The starting design was a 118-residue nanobody modelled against a GST N-terminal domain-containing protein from Actinomycetota. All structures and outcomes here were computed, and none was confirmed by experiment.

Target: MLELFQTEWCPGSRRIRQRLTELGLDYLNHQVPVEREQRTLLFGLTGSDTVPTLLLEDGSALVGEEEILAYLERHYDESEQADAHRAKAAKARRRYLEEECGCSPLLTH

Starting nanobody: QLQLVESGGGLVQAGGSLRLSCTASGSGQPNGWFRQGPGKEREFVASISPNDGSTYYADSVKGRFTISRDNAKNTLYLQMNSLKSEDTAVYYCAAGERLSPHMLRIHWGKGTRVTVSS

A model of the two together, with the target as the first chain:
Amino acid sequence: MLELFQTEWCPGSRRIRQRLTELGLDYLNHQVPVEREQRTLLFGLTGSDTVPTLLLEDGSALVGEEEILAYLERHYDESEQADAHRAKAAKARRRYLEEECGCSPLLTH
Amino acid sequence: QLQLVESGGGLVQAGGSLRLSCTASGSGQPNGWFRQGPGKEREFVASISPNDGSTYYADSVKGRFTISRDNAKNTLYLQMNSLKSEDTAVYYCAAGERLSPHMLRIHWGKGTRVTVSS
């Protein structure tokens, strides 16, 4: 099973989560702390504190949004539901941005 | 290539102590201890930051286990005190070998068995 080390507030992490959904891929989600020094499982496993990081079944780990996306594009075809998943994500994003929430400028994705 | 060798496991009575070692040969250094109990998945035990030496522990071992590193020997240690039967497992160390700026290979040792008898 694919495993993703990520945070909710990281734009790169969000892009990878959405892409995995569009591809119809199941994955284990590791929510890591915002504080890099507290990413203990990721540290212990890899010696790295960078997110997003995608752990593959063969024991390899891909570090960084662009490298993960490139790997996913090379190795997986889109699911039959990819357009539906993209539409759902766009709808959910509009709801969060259009609702009265006092959103921080740091949520610019 | 990076190779990891654990040692220091054995049979010990509950309340006892053991010290595990993990020595790396090749490029890289071990940063974390994991364990796998009978019929269980491998779980995190402790880690130490390569940058500032900060240490982290699973809740189940906090206050009983201490991770440390000797950089001159490229060796990671786990001091295990106040051992409980639930600590019975094969203990593994892990290290990431950087293959490229964007790819790591996770290396595991062969493991060292710890058995805690009640």

Numbering runs sequentially along each chain rather than by an antibody scheme, and residues are the nanobody's unless marked as the target's.

The nanobody sat across a helix and a neighbouring strand. F34, F44, P50 and W108 covered the target helix from T40 to L45, while S47 and Y56 hydrogen-bonded to the backbone of target T40 and E37, respectively. H102, L104 and I106 paired backbone to backbone with target V63, A61 and G59, and M103 rested on target L62. Each mutant was made from, and compared with, the best design so far, called the reference.

## Mutant 1: P30L, G96T, H102K

With P30L, G96T and H102K, predicted binding stayed about level, and the reference was kept. K102 formed a salt bridge with target E67 but lost the backbone bond to target V63. T96 leaned on target T46 and hydrogen-bonded to its backbone, where glycine had only grazed it, while I106 lost touch with that residue. Position 30 made no lasting contact in either form. Gains and losses may have cancelled.

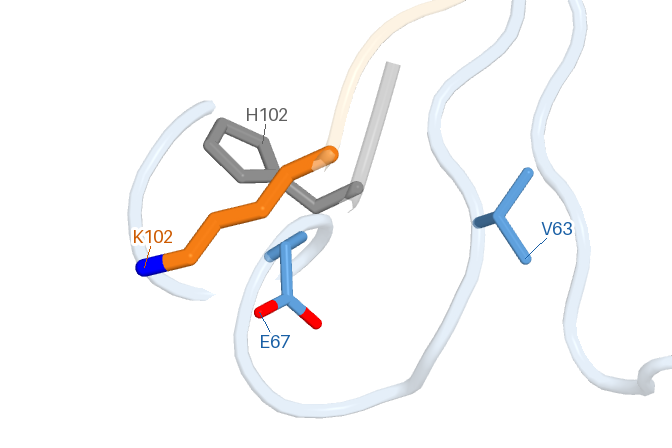
H102K, with the old side chain in gray, the new one in orange, and target V63 and E67 in blue. These views use one predicted model apiece and draw its polar contacts as dashes; the discussion ignores those that don't recur across predictions.

## Mutant 2: G96T, H102K

Versus the reference, G96T with H102K was predicted to bind worse, and the pair was dropped. K102 kept the backbone bond to target V63 but made no salt bridge, and T96 bonded to the backbone of target L45. P50 and I106 came away from target F43 and T46. Only P30L separated this mutant from the previous one, so leucine there apparently helped, though not through direct contact.

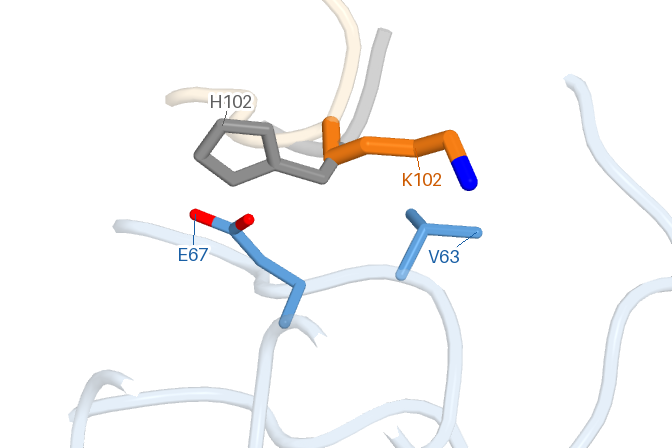
H102K beside target V63 and E67.

## Mutant 3: N31Y, S47Y, A94L

The N31Y, S47Y and A94L mutant outperformed the reference in predicted binding and replaced it. N31 and A94 had only skimmed the helix. Now Y31 and L94 both pressed on target L45, and Y31 also hydrogen-bonded to its backbone. Y47 traded serine's bond to target T40 for packing against target F43 and G47. The larger side chains probably filled space around the helix, where target glycines leave the backbone accessible, but no single edit can take the credit.

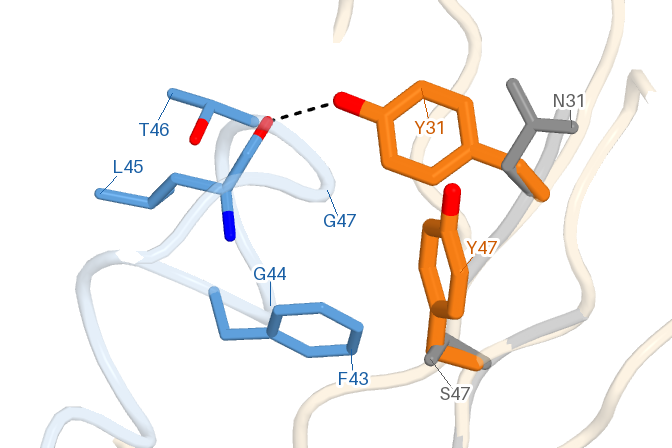
N31Y and S47Y around target F43 to G47, with the old binder laid onto the new pose.

## Mutant 4: L94F, H102I, I106L

For predicted binding, L94F, H102I and I106L were strongly detrimental, and none was kept. In the reference, L94 and I106 shared target L45, and H102 lay against target E67. The mutant could not be placed reliably, so its contacts were unknown. Crowding around target L45 was one possible cause.

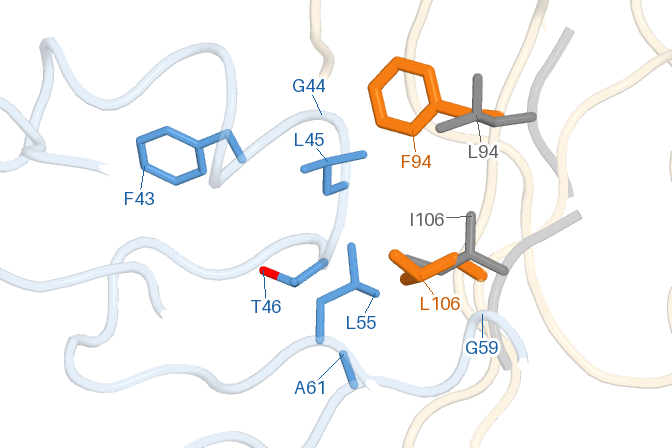
I106L and L94F near target L45, T46, L55 and G59.

## Mutant 5: L99Y, L104T

L99Y with L104T seemed to hurt modelled binding, and the reference stood. Tyrosine at 99 merely brushed target S60, as leucine had. T104 retained the backbone bond to target A61 but no longer packed against target T46, suggesting that the shorter, more polar side chain covered this patch less well.

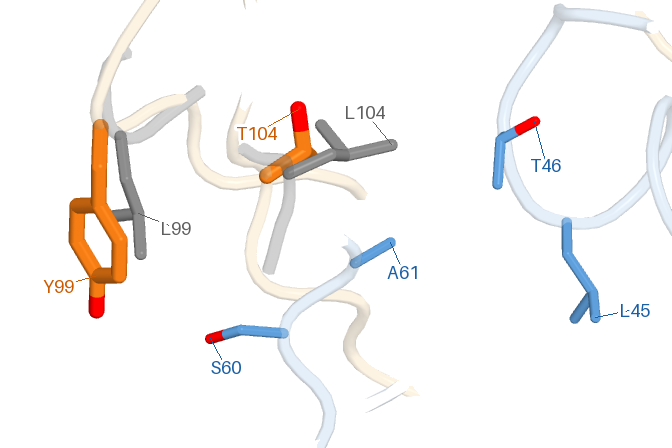
L104T and L99Y with target L45, T46, S60 and A61.

## Mutant 6: Y31G, L94V, R105Y

Engineered into the reference, Y31G, L94V and R105Y greatly loosened predicted binding and were discarded. Glycine removed both the packing and the hydrogen bond between Y31 and target L45, and the shorter V94 scarcely reached that leucine. Y105 settled more fully on target G59 and S60 than arginine had, apparently too little to make up for uncovering the helix.

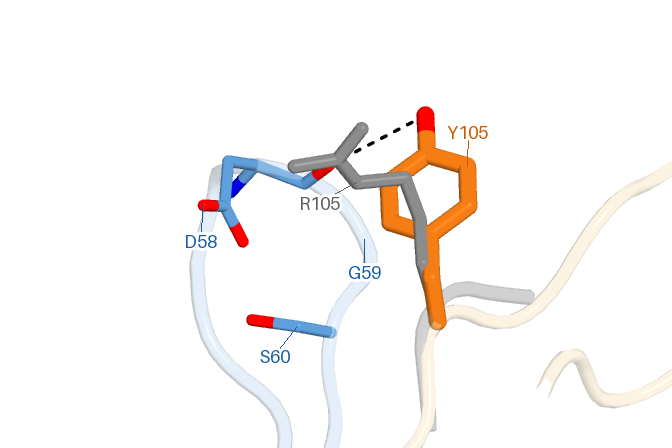
R105Y alongside target D58, G59 and S60.

## Mutant 7: H102N, L104M, I106K

With H102N, L104M and I106K, predicted binding fell steeply, leaving the reference in place. All three residues that paired with the target strand changed together, and no dependable pose emerged. Lysine may have been a poor substitute for isoleucine against the nonpolar target L45, but there were no contacts to confirm it.

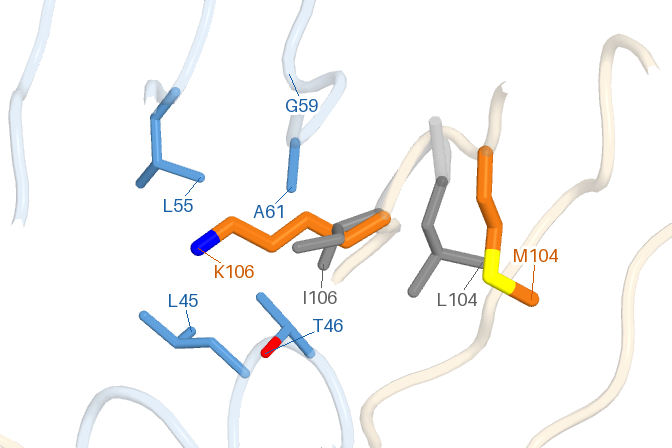
I106K and L104M laid onto the earlier design's pose, near target L45, T46, L55, G59 and A61.

## Mutant 8: Y31W, Y47F, R105K

Versus the reference, the Y31W, Y47F and R105K mutant was expected to bind far worse, and it was set aside. W31 left target L45, bonding instead to the backbone of target G44 and lying on target T46 and G47. F47 still covered target F43 and G47, and K105 gained a bond to the backbone of target D58. Contacts remained plentiful, so the cost may have come from leaving target L45 or removing the tyrosine hydroxyls.

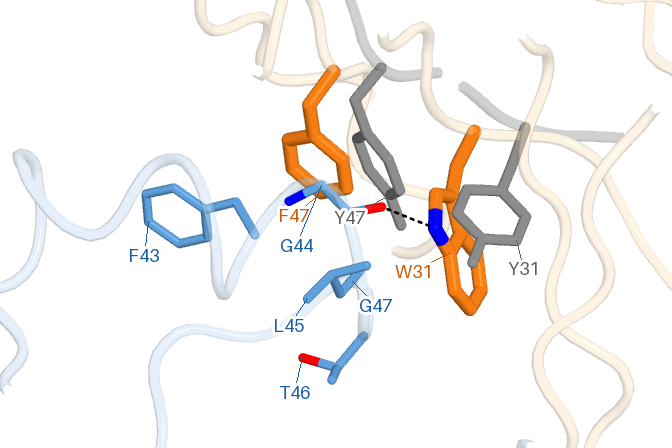
Y31W and Y47F beside target F43 to G47.

## Mutant 9: Y31L, Y47V

The Y31L and Y47V mutant fell far short of the reference in predicted binding and was not adopted. The tyrosines had covered target L45, F43 and G47, whereas the mutant had no trustworthy placement. Smaller aliphatic side chains plausibly lacked the reach, and neither could offer a hydrogen bond.

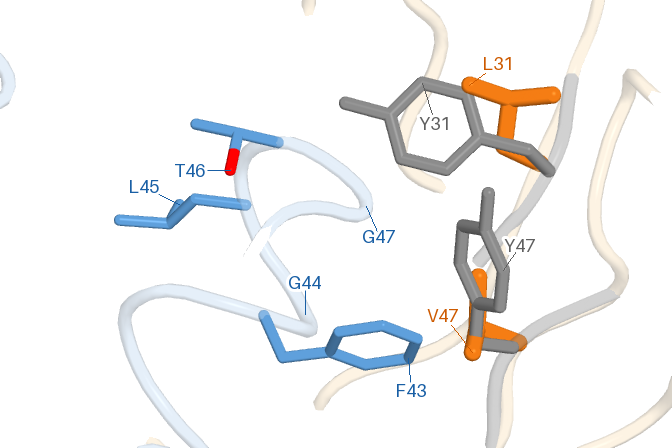
Y47V and Y31L laid onto the earlier design's pose, with target F43 to G47.

## Mutant 10: Y47S, H102N

For modelled binding, Y47S with H102N was detrimental, so the reference remained. Returning to serine gave up the packing on target G47 and left only a glancing contact with target F43. N102 kept histidine's contacts and added a bond to the backbone of target V63, while R105 formed a salt bridge with target D58. These polar gains seemingly did not repay the loss of the ring.

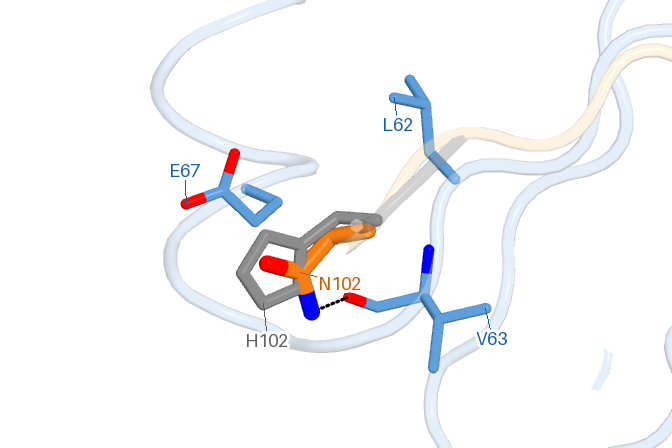
H102N next to target L62, V63 and E67.

## Mutant 11: Y31F, Y56V, L104I

Y31F, Y56V and L104I appeared to hurt predicted binding badly and went no further. F31 still lay on target L45 but, lacking the hydroxyl, made no bond to its backbone. V56 stayed on target F43, and I104 kept its backbone pairing while losing target T46. This suggested a role for the Y31 hydroxyl, although the other edits could have shared the blame.

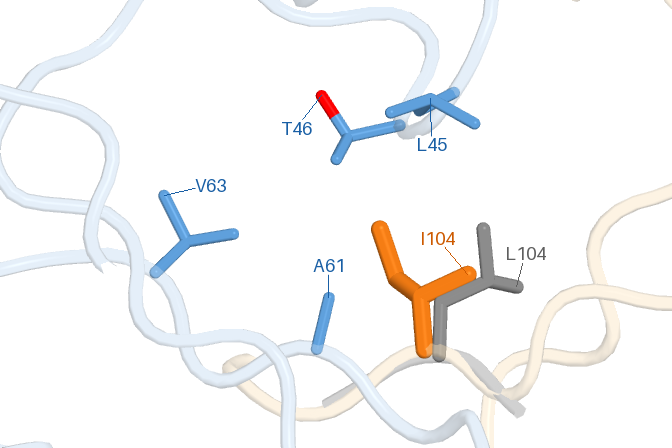
L104I among target L45, T46, A61 and V63.

## Mutant 12: Y31W, Y47F, I106E

Built into the reference, Y31W, Y47F and I106E sharply weakened predicted binding and were rejected. The nanobody took a different pose. E106 abandoned target L45 and G59 for hydrogen bonds with target T40 and L41. W31 moved onto target T40, F43 and G44, and F47 onto target E37 and F43. A charge at a formerly nonpolar contact may have encouraged the rearrangement.

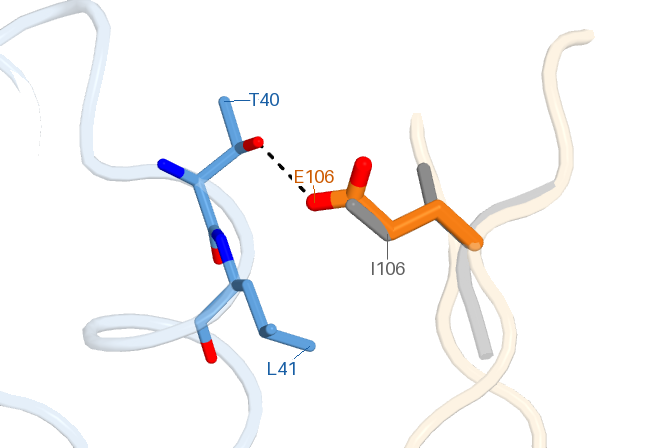
I106E near target T40 and L41, with the old binder laid onto the new pose.

## Mutant 13: L94F, I106V

With L94F and I106V, computed binding dropped heavily, and the reference was retained. Both original residues had rested on target L45, and the mutant gave no credible pose. As in mutant 4, phenylalanine at 94 came with a conservative edit at 106, so their effects could not be separated. Shape seemed to matter here beyond hydrophobicity alone.

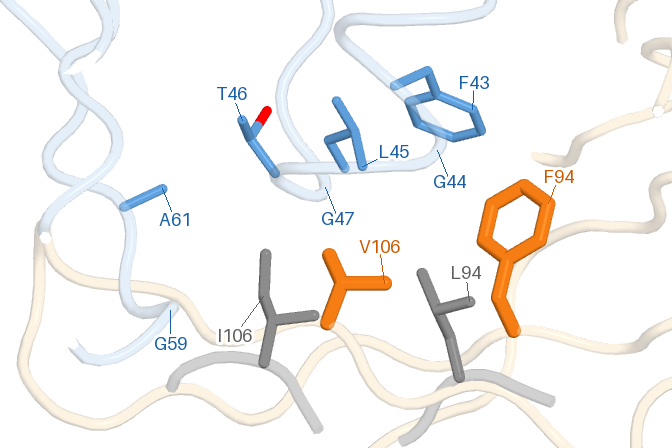
I106V and L94F with target F43 to G47, G59 and A61.

## Mutant 14: P30L, E97Q

Versus the reference, P30L with E97Q was predicted to bind better, and this mutant became the reference. Neither position held a consistent target contact before or after, so contacts did not explain the gain. Removing a proline or a negative charge might have acted indirectly. Mutants 1 and 2 had pointed to a benefit from P30L, but its share here was not isolated.

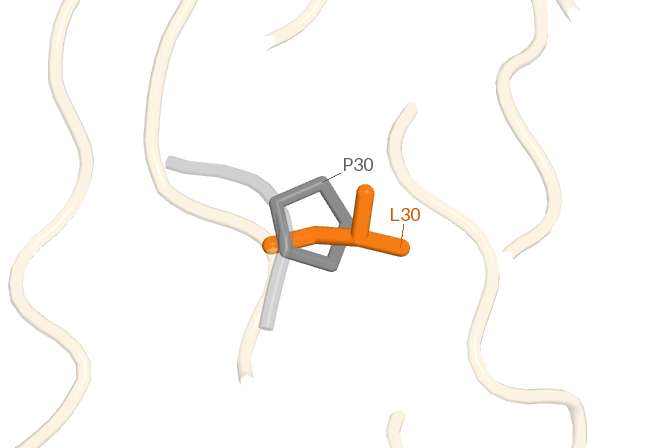
P30L, with no target residue close enough to draw.

## Mutant 15: Y56V, L104E

The Y56V and L104E mutant greatly underperformed the reference in predicted binding and was dropped. V56 still met target F43, and E104 kept the backbone bond to target A61, so the contacts left the decline unexplained. Valine's smaller surface, or the cost of partly burying a carboxylate, could have contributed.

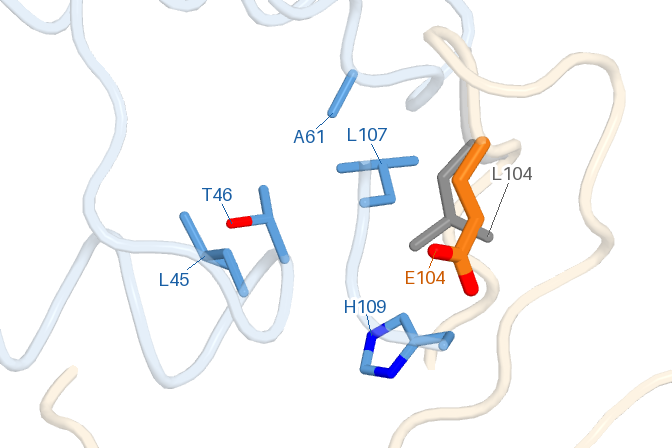
L104E near target L45, T46 and A61.

## Mutant 16: Y31K, Y47K, I106R

For predicted binding, Y31K, Y47K and I106R were highly detrimental, and the reference held. The pose shifted: K31 left target L45 for target F43 and G47, and R106 lost the backbone pairing with target G59. K47 found a salt bridge with target D49, but F34 came off target L41 and L45. The new polar contacts apparently could not replace the original fit.

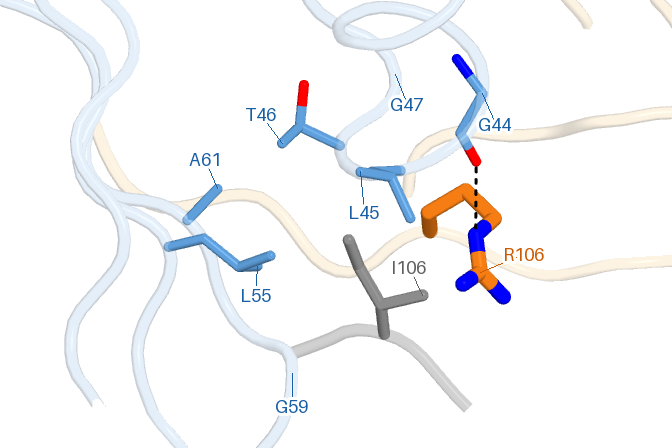
I106R with target G44 to G47, L55, G59 and A61.

## The resulting design

The best design was mutant 14, which carried P30L, N31Y, S47Y, A94L and E97Q and was predicted to bind far better than the start.

Final nanobody: QLQLVESGGGLVQAGGSLRLSCTASGSGQLYGWFRQGPGKEREFVAYISPNDGSTYYADSVKGRFTISRDNAKNTLYLQMNSLKSEDTAVYYCLAGQRLSPHMLRIHWGKGTRVTVSS

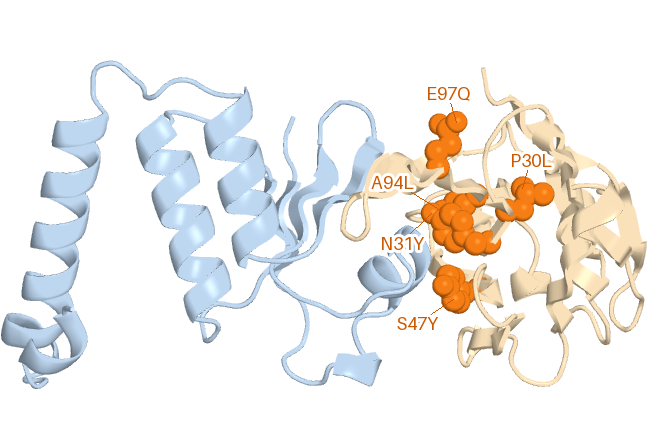
The whole final complex, with the target in pale blue, the binder in pale orange and side chains that differ from the start as orange spheres.

The predictions favored a snug, uncharged enclosure for target L45, formed in the confidently modelled final interface by Y31, F34, L94, I106 and W108. Tyrosine suited position 31, where it combined packing with a hydrogen bond to the target backbone, and leucine at 94 with isoleucine at 106 was the preferred aliphatic pair. Aromatic rings covered the adjoining surface, with F44 on target T40 and G44, and Y47 and Y56 on target F43.

Along the strand, the predictions favored keeping H102, L104 and I106 paired with the backbone of target V63, A61 and G59. Between them, the nonpolar M103 lay on target S60, L62 and Y71, and R105 formed a salt bridge with target D58. L30 and Q97 were favored together despite making no lasting contact.

The changes to avoid, on these predictions, were replacing the tyrosines at 31, 47 or 56, reshaping the aliphatic residues at 94, 104 or 106, and putting charges at 31, 47, 104 or 106. Because edits came in groups, these preferences are inferences. Added hydrogen bonds and salt bridges did not rescue any mutant that had disturbed the aromatic packing on the helix.